Designing a minibinder against a VOC domain-containing protein

The site on this VOC domain-containing protein poses a problem of mixed chemistry. Its strands expose aromatic and aliphatic side chains, while close by lie an arginine and glutamates, which are costly to bury without polar partners. A helical binder, here 71 residues long, has to suit both kinds of surface.

Target sequence, possibly one domain of the full protein: MSLELLGLDNVLLPVGDLAEAVDFYERAGFPLAFRLDEAGIAGLKVGTETPGVLLRQEDGLPHRPAGEWSPRLWIEVPDARKAAVELTSAGVVPGAPFSVSTGWTVELADPWGNILGFTDYLKRPSLARATATAGEHEPDREREPTAR

Starting binder: GELSVDENEKLYPILAAAGDKDGALELLKQALQYYEIHKDDSEEDAKRILELIRKIATKFPSVVWEEFANN

Every structure here, and every gain, loss or tie, is estimated by computation rather than measured. Each step applies one or two swaps to the reference, meaning the best binder so far. Swaps always refer to binder positions.

Step 1. Y35G and R54Q are made together. The binder's Tyr35, in helix 2, rests against target Glu38. Its Arg54, in helix 3, forms a salt bridge with target Glu58, hydrogen-bonds to the backbone of target Ala39 and Gln57, and lies against the like-charged target Arg56. The variant scores below the reference and cannot be placed reliably on the target. Losing either the ring or the charge could be responsible.

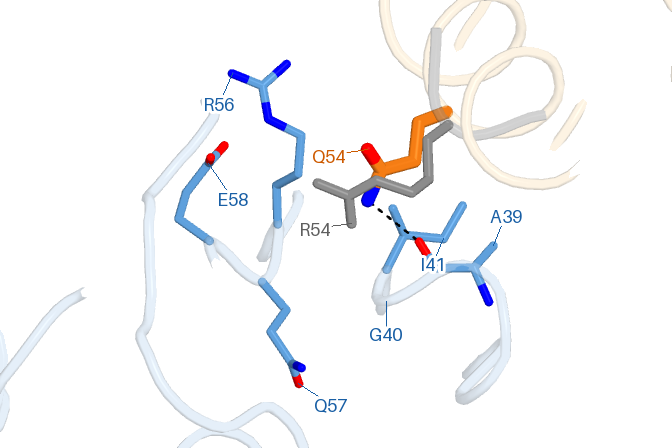
R54Q near target Ala39, Arg56, Gln57 and Glu58, with the old side chain in gray, the new one in orange and target residues in blue. Throughout, dashed lines are the polar contacts of just the one model drawn; the text counts only contacts that most of the models share.

Step 2. R54D alone reverses the charge of the binder residue that pairs with target Glu58. This scores far below the reference, and the binding mode becomes uncertain. Aspartate might seem a good neighbor for target Arg56, but it probably repels Glu58 and cannot donate arginine's hydrogen bonds to backbone carbonyls.

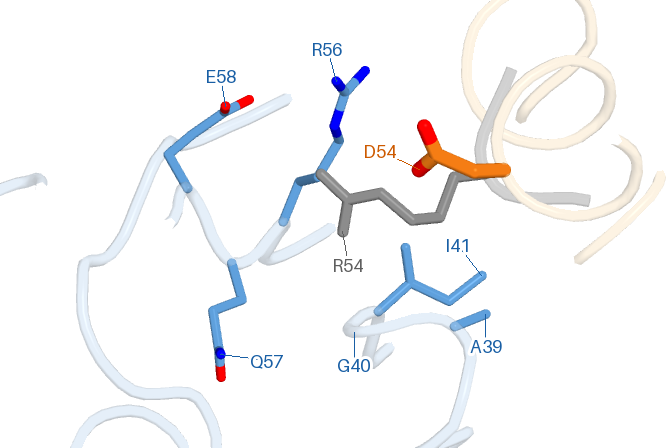
R54D with target Ala39, Arg56, Gln57 and Glu58.

Step 3. R54W replaces the same salt-bridging arginine, and V64T changes a helix 4 valine that touches target Phe34. The pair scores far below the reference, with no dependable model of the complex. One swap removes a charge and the other puts a hydroxyl at a nonpolar contact, so either may be unfavorable.

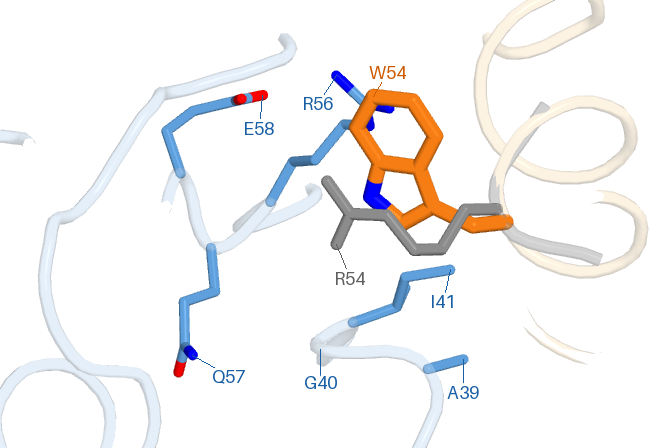
R54W, laid onto the earlier design's pose, near target Ala39, Arg56 and Glu58.

Step 4. A57P and T58V alter neighbors in helix 3. The binder's Ala57 grazes target Ile41 and Leu54, while its Thr58 touches target Leu12 and hydrogen-bonds to target Arg56. The result scores below the reference, and its placement is unresolved. Proline may distort the helix and valine lacks the hydroxyl for that bond, but the two effects cannot be separated.

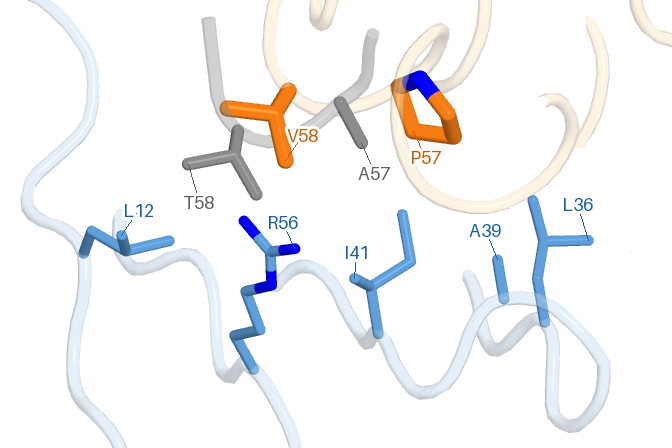
T58V and A57P with target Leu12, Ile41 and Arg56.

Step 5. R54L and T58S change the two binder residues that meet target Arg56, the first also pairing with target Glu58 and the second touching target Leu12. The variant scores far below the reference and has no trustworthy docking. Serine keeps a hydroxyl but gives up a methyl group, and leucine can make none of arginine's polar contacts. Both losses may count.

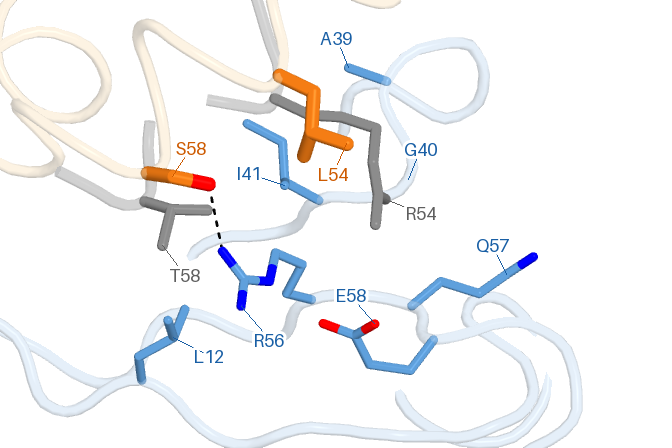
R54L and T58S among target Leu12, Ala39, Arg56 and Glu58.

Step 6. A57Q lengthens the binder alanine that only brushes target Ile41 and Leu54. It scores below the reference, leaving the arrangement of the complex in doubt. A plausible reading is that a long polar side chain fits poorly between helix 3 and these nonpolar residues.

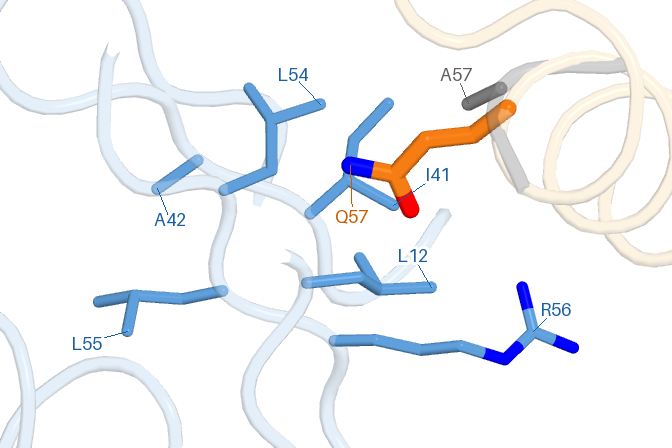
A57Q near target Leu12, Ile41, Leu54 and Arg56.

Step 7. V64P substitutes the binder valine that lies against target Phe34. This scores far below the reference, and no reliable complex emerges. Proline has no backbone NH and restricts the chain, so it may disturb helix 4, which also presents the binder's Trp65 and Phe68.

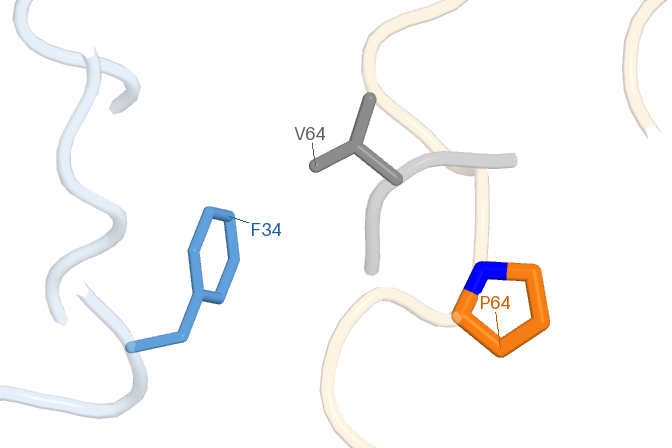
V64P, laid onto the earlier design's pose, beside target Phe34.

Step 8. L50Y and R54Q fall one turn apart on helix 3. The binder's Leu50 contacts target Glu38 and Ala39, next to the salt bridge and hydrogen bonds of its Arg54. Together the swaps score far below the reference, without a well-defined position on the target. Tyrosine may crowd the target's helix, and glutamine cannot form the salt bridge, though neither is tested alone.

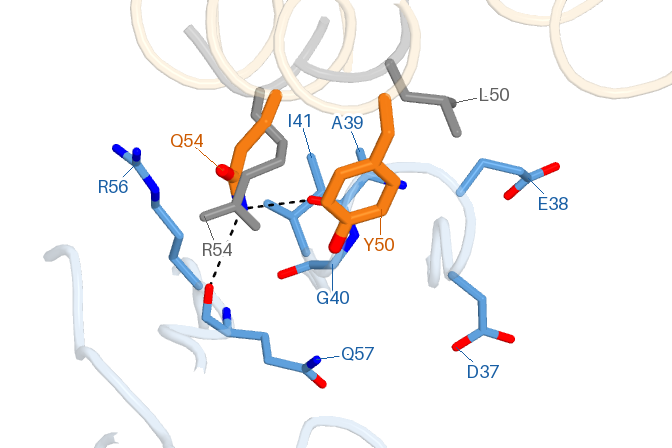
R54Q and L50Y with target Glu38, Ala39, Arg56 and Gln57.

Step 9. W65F changes the helix 4 tryptophan that hydrogen-bonds to target Asn10 and covers target Ala33, Phe34, Gly43, Leu44, Lys45 and Gly52. The variant scores above the reference and takes its place. Phe65 gives up the hydrogen bond but contacts target Asn10, Ala33, Phe34, Gly43, Gly52 and Val53. Elsewhere, the binder's Arg54 gains a hydrogen bond to the backbone of target Gly40, while its Thr58 leaves target Leu12 and its Phe68 leaves target Leu36. The two glycines probably leave a hollow in the target surface that seats a single ring better than an indole.

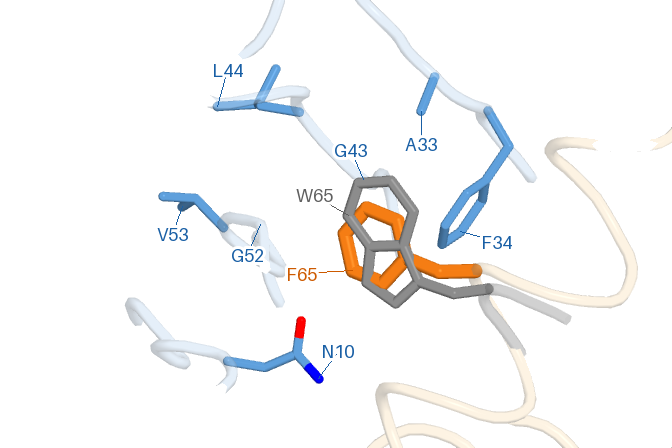
W65F with target Asn10, Ala33, Phe34, Gly43, Gly52 and Val53.

Step 10. F65Q puts an amide in place of the ring lying over target Phe34, Gly43, Gly52 and their neighbors. It scores below the reference. Gln65 retains only target Ala33 and Phe34, and the binder shifts: its Pro61 meets target Leu54, its Val64 meets target Leu36, and its Phe68 loses target Phe34. A flexible polar chain seems to fill the hollow too poorly to hold helix 4 in place.

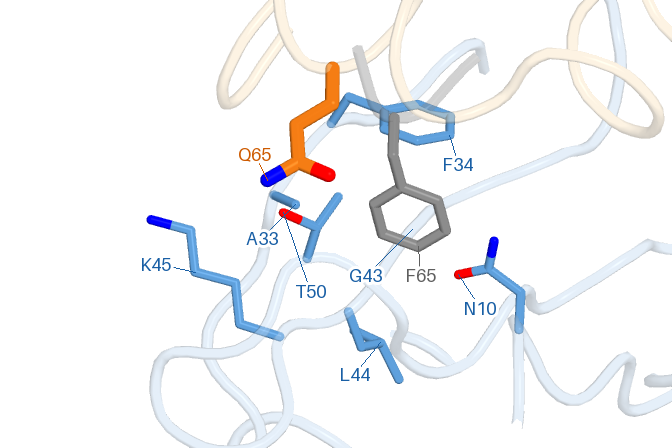
F65Q near target Asn10, Ala33, Phe34 and Gly43.

Step 11. L50N and R54L return to helix 3. The binder's Leu50 sits against target Glu38 and Ala39, and its Arg54 bonds to target Glu58 and the backbone of target Ala39, Gly40 and Gln57. The combination scores far below the reference, and the prediction settles on no clear complex. Making a nonpolar contact polar and a charged one nonpolar probably mismatches both, although their shares are unknown.

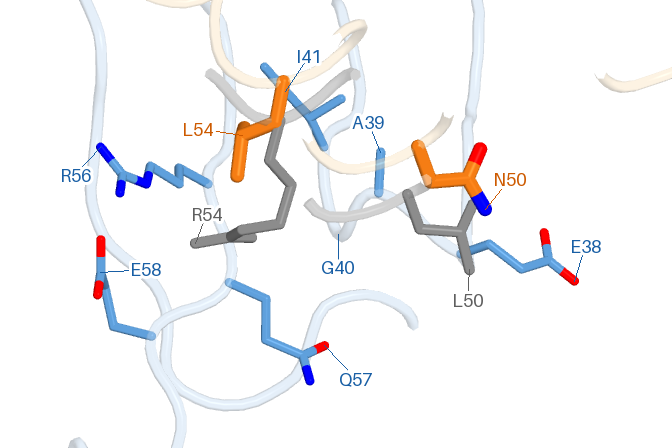
R54L and L50N with target Glu38, Ala39, Gly40 and Glu58.

Step 12. Y12F and V64A pair a helix 1 position that has no persistent target contact with the binder valine beside target Phe34. The variant scores above the reference, and both swaps are carried forward. The binder's Phe12 still has no steady partner on the target, and its Ala64 still touches target Phe34. Alanine may favor the helix, or Phe12 may help the binder's own fold, but the contacts do not explain the gain.

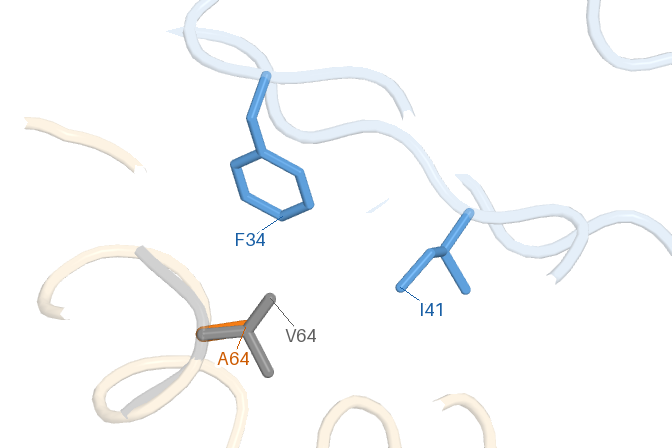
V64A with target Phe34 and Ile41.

Step 13. A64S adds a hydroxyl to the binder alanine that touches target Phe34. The design scores far below the reference. Ser64 keeps that contact, so no lost partner accounts for the drop. The likely costs are a polar group pressed against a nonpolar ring and serine's weaker preference for helices.

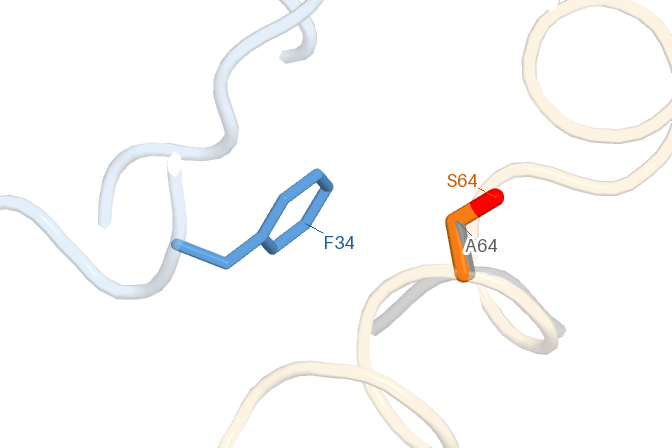
A64S beside target Phe34.

Step 14. F68M changes the helix 4 phenylalanine whose one target partner is now Phe34. It scores far above the reference and replaces it. Met68 reaches target Leu36 and Ile41 as well as Phe34. The binder's Ile53 also gains target Leu36, and its Ala69 gains target Ala33. An unbranched, flexible side chain can probably follow this nonpolar surface more closely than a rigid ring, letting nearby residues settle against the target.

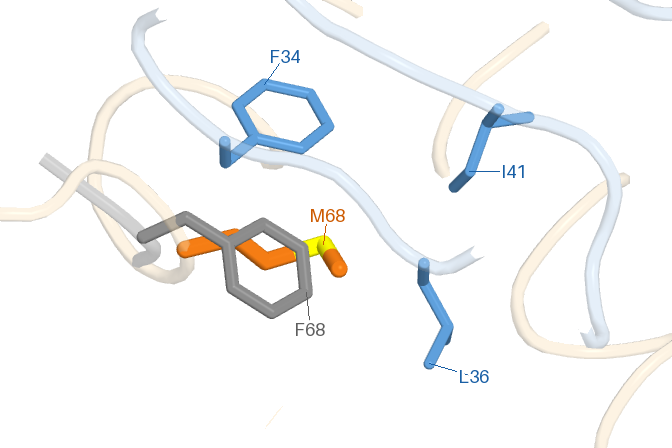
F68M with target Phe34, Leu36 and Ile41.

Step 15. A64M and M68L alter successive turns of helix 4, where both residues touch target Phe34 and Met68 also reaches target Leu36 and Ile41. The pair scores below the reference. Met64 adds no partner, and Leu68 misses target Ile41. The binder also loses the contacts from Ile53 to target Leu36 and from Phe65 to target Val53, along with the hydrogen bond from Arg54 to target Gly40. Extra bulk at 64, shorter reach at 68, or both may loosen the fit.

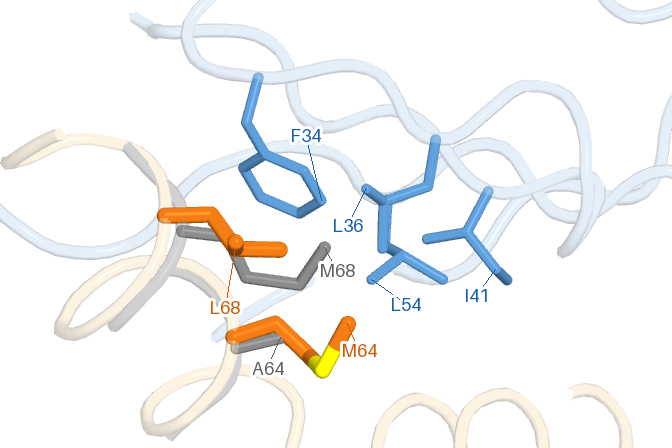
M68L and A64M near target Phe34, Leu36 and Ile41.

Step 16. F65V replaces the binder ring that now contacts target Asn10, Ala33, Phe34, Gly43, Leu44, Gly52 and Val53. This scores far below the reference. Val65 only skims target Asn10, Phe34 and Thr50, and the binder's Ile53 loses target Leu36. Being nonpolar is apparently not enough here, since valine leaves most of the hollow empty.

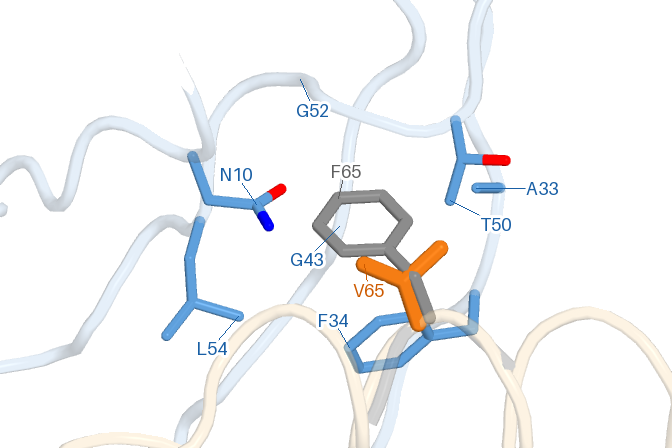
F65V with target Asn10, Phe34, Gly43, Thr50 and Gly52.

Step 17. A64M and F65W enlarge both the alanine against target Phe34 and the ring over target Gly43 and Gly52. The variant scores far below the reference. Met64 adds target Ile41, and Trp65 hydrogen-bonds to target Asn10 and extends to target Lys45 and Thr50. However, the binder's Met68 loses target Ile41 and its Ile53 loses target Leu36. Crowding is a likely cause, consistent with the preference for phenylalanine in step 9, though Met64 may contribute too.

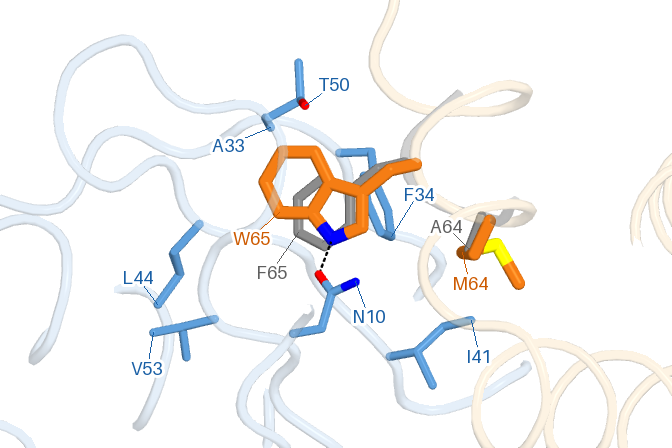
F65W and A64M with target Asn10, Phe34, Ile41 and Thr50.

Step 18. R54W, this time alone, replaces the binder arginine that pairs with target Glu58 and bonds to the backbone of target Ala39, Gly40 and Gln57. It scores below the reference. Trp54 lies against target Ile41 and Arg56 and keeps a hydrogen bond to the Gln57 backbone. The binder's Ile53 gains target Ala39, and its Ala57 gains target Ile41. The added packing seems not to repay the loss of the salt bridge and the bonds to target Ala39 and Gly40.

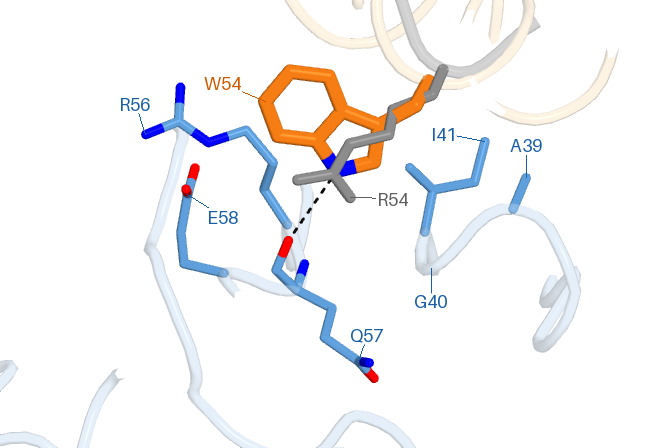
R54W among target Ala39, Gly40, Ile41, Arg56, Gln57 and Glu58.

The best design overall comes from step 14 and carries Y12F, V64A, W65F and F68M. It scores far above the starting binder, and its interface is predicted with confidence.

Final binder: GELSVDENEKLFPILAAAGDKDGALELLKQALQYYEIHKDDSEEDAKRILELIRKIATKFPSVAFEEMANN

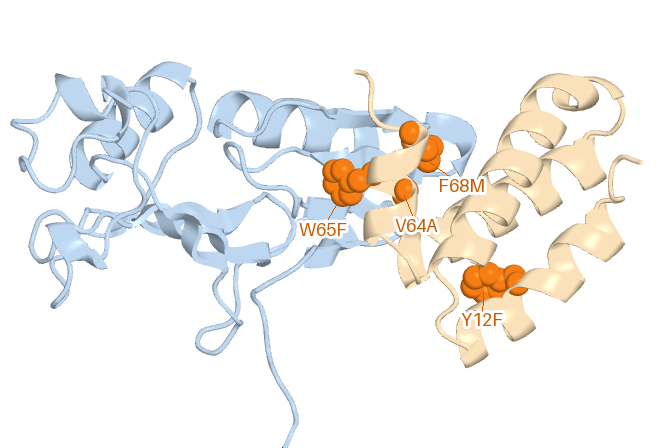
The whole final complex, with the target in pale blue, the binder in pale orange and the side chains that differ from the start as orange spheres.

For this target, the predictions favor a charged anchor on helix 3 and a close nonpolar fit on helix 4. The anchor is the binder's Arg54, which pairs with target Glu58 and bonds to the backbone of target Ala39, Gly40 and Gln57. Every variant lacking it scores lower, despite the like charge of target Arg56 nearby. Around it, the favored binder keeps a small alanine at 57, Thr58 bonded to target Arg56, and Tyr35 and Leu50 against target Glu38, although those last three are changed only alongside other swaps.

On helix 4, the predictions favor phenylalanine at 65 over target Gly43 and Gly52, and methionine at 68 across target Phe34, Leu36 and Ile41. Position 64 appears to suit a small nonpolar residue against target Phe34, though alanine's own benefit is not separated from that of Y12F. The predictions argue against replacing Arg54, putting proline in the contacting helices, placing polar side chains at 57, 64 or 65, and using a residue at 65 that is too small or too bulky for the hollow.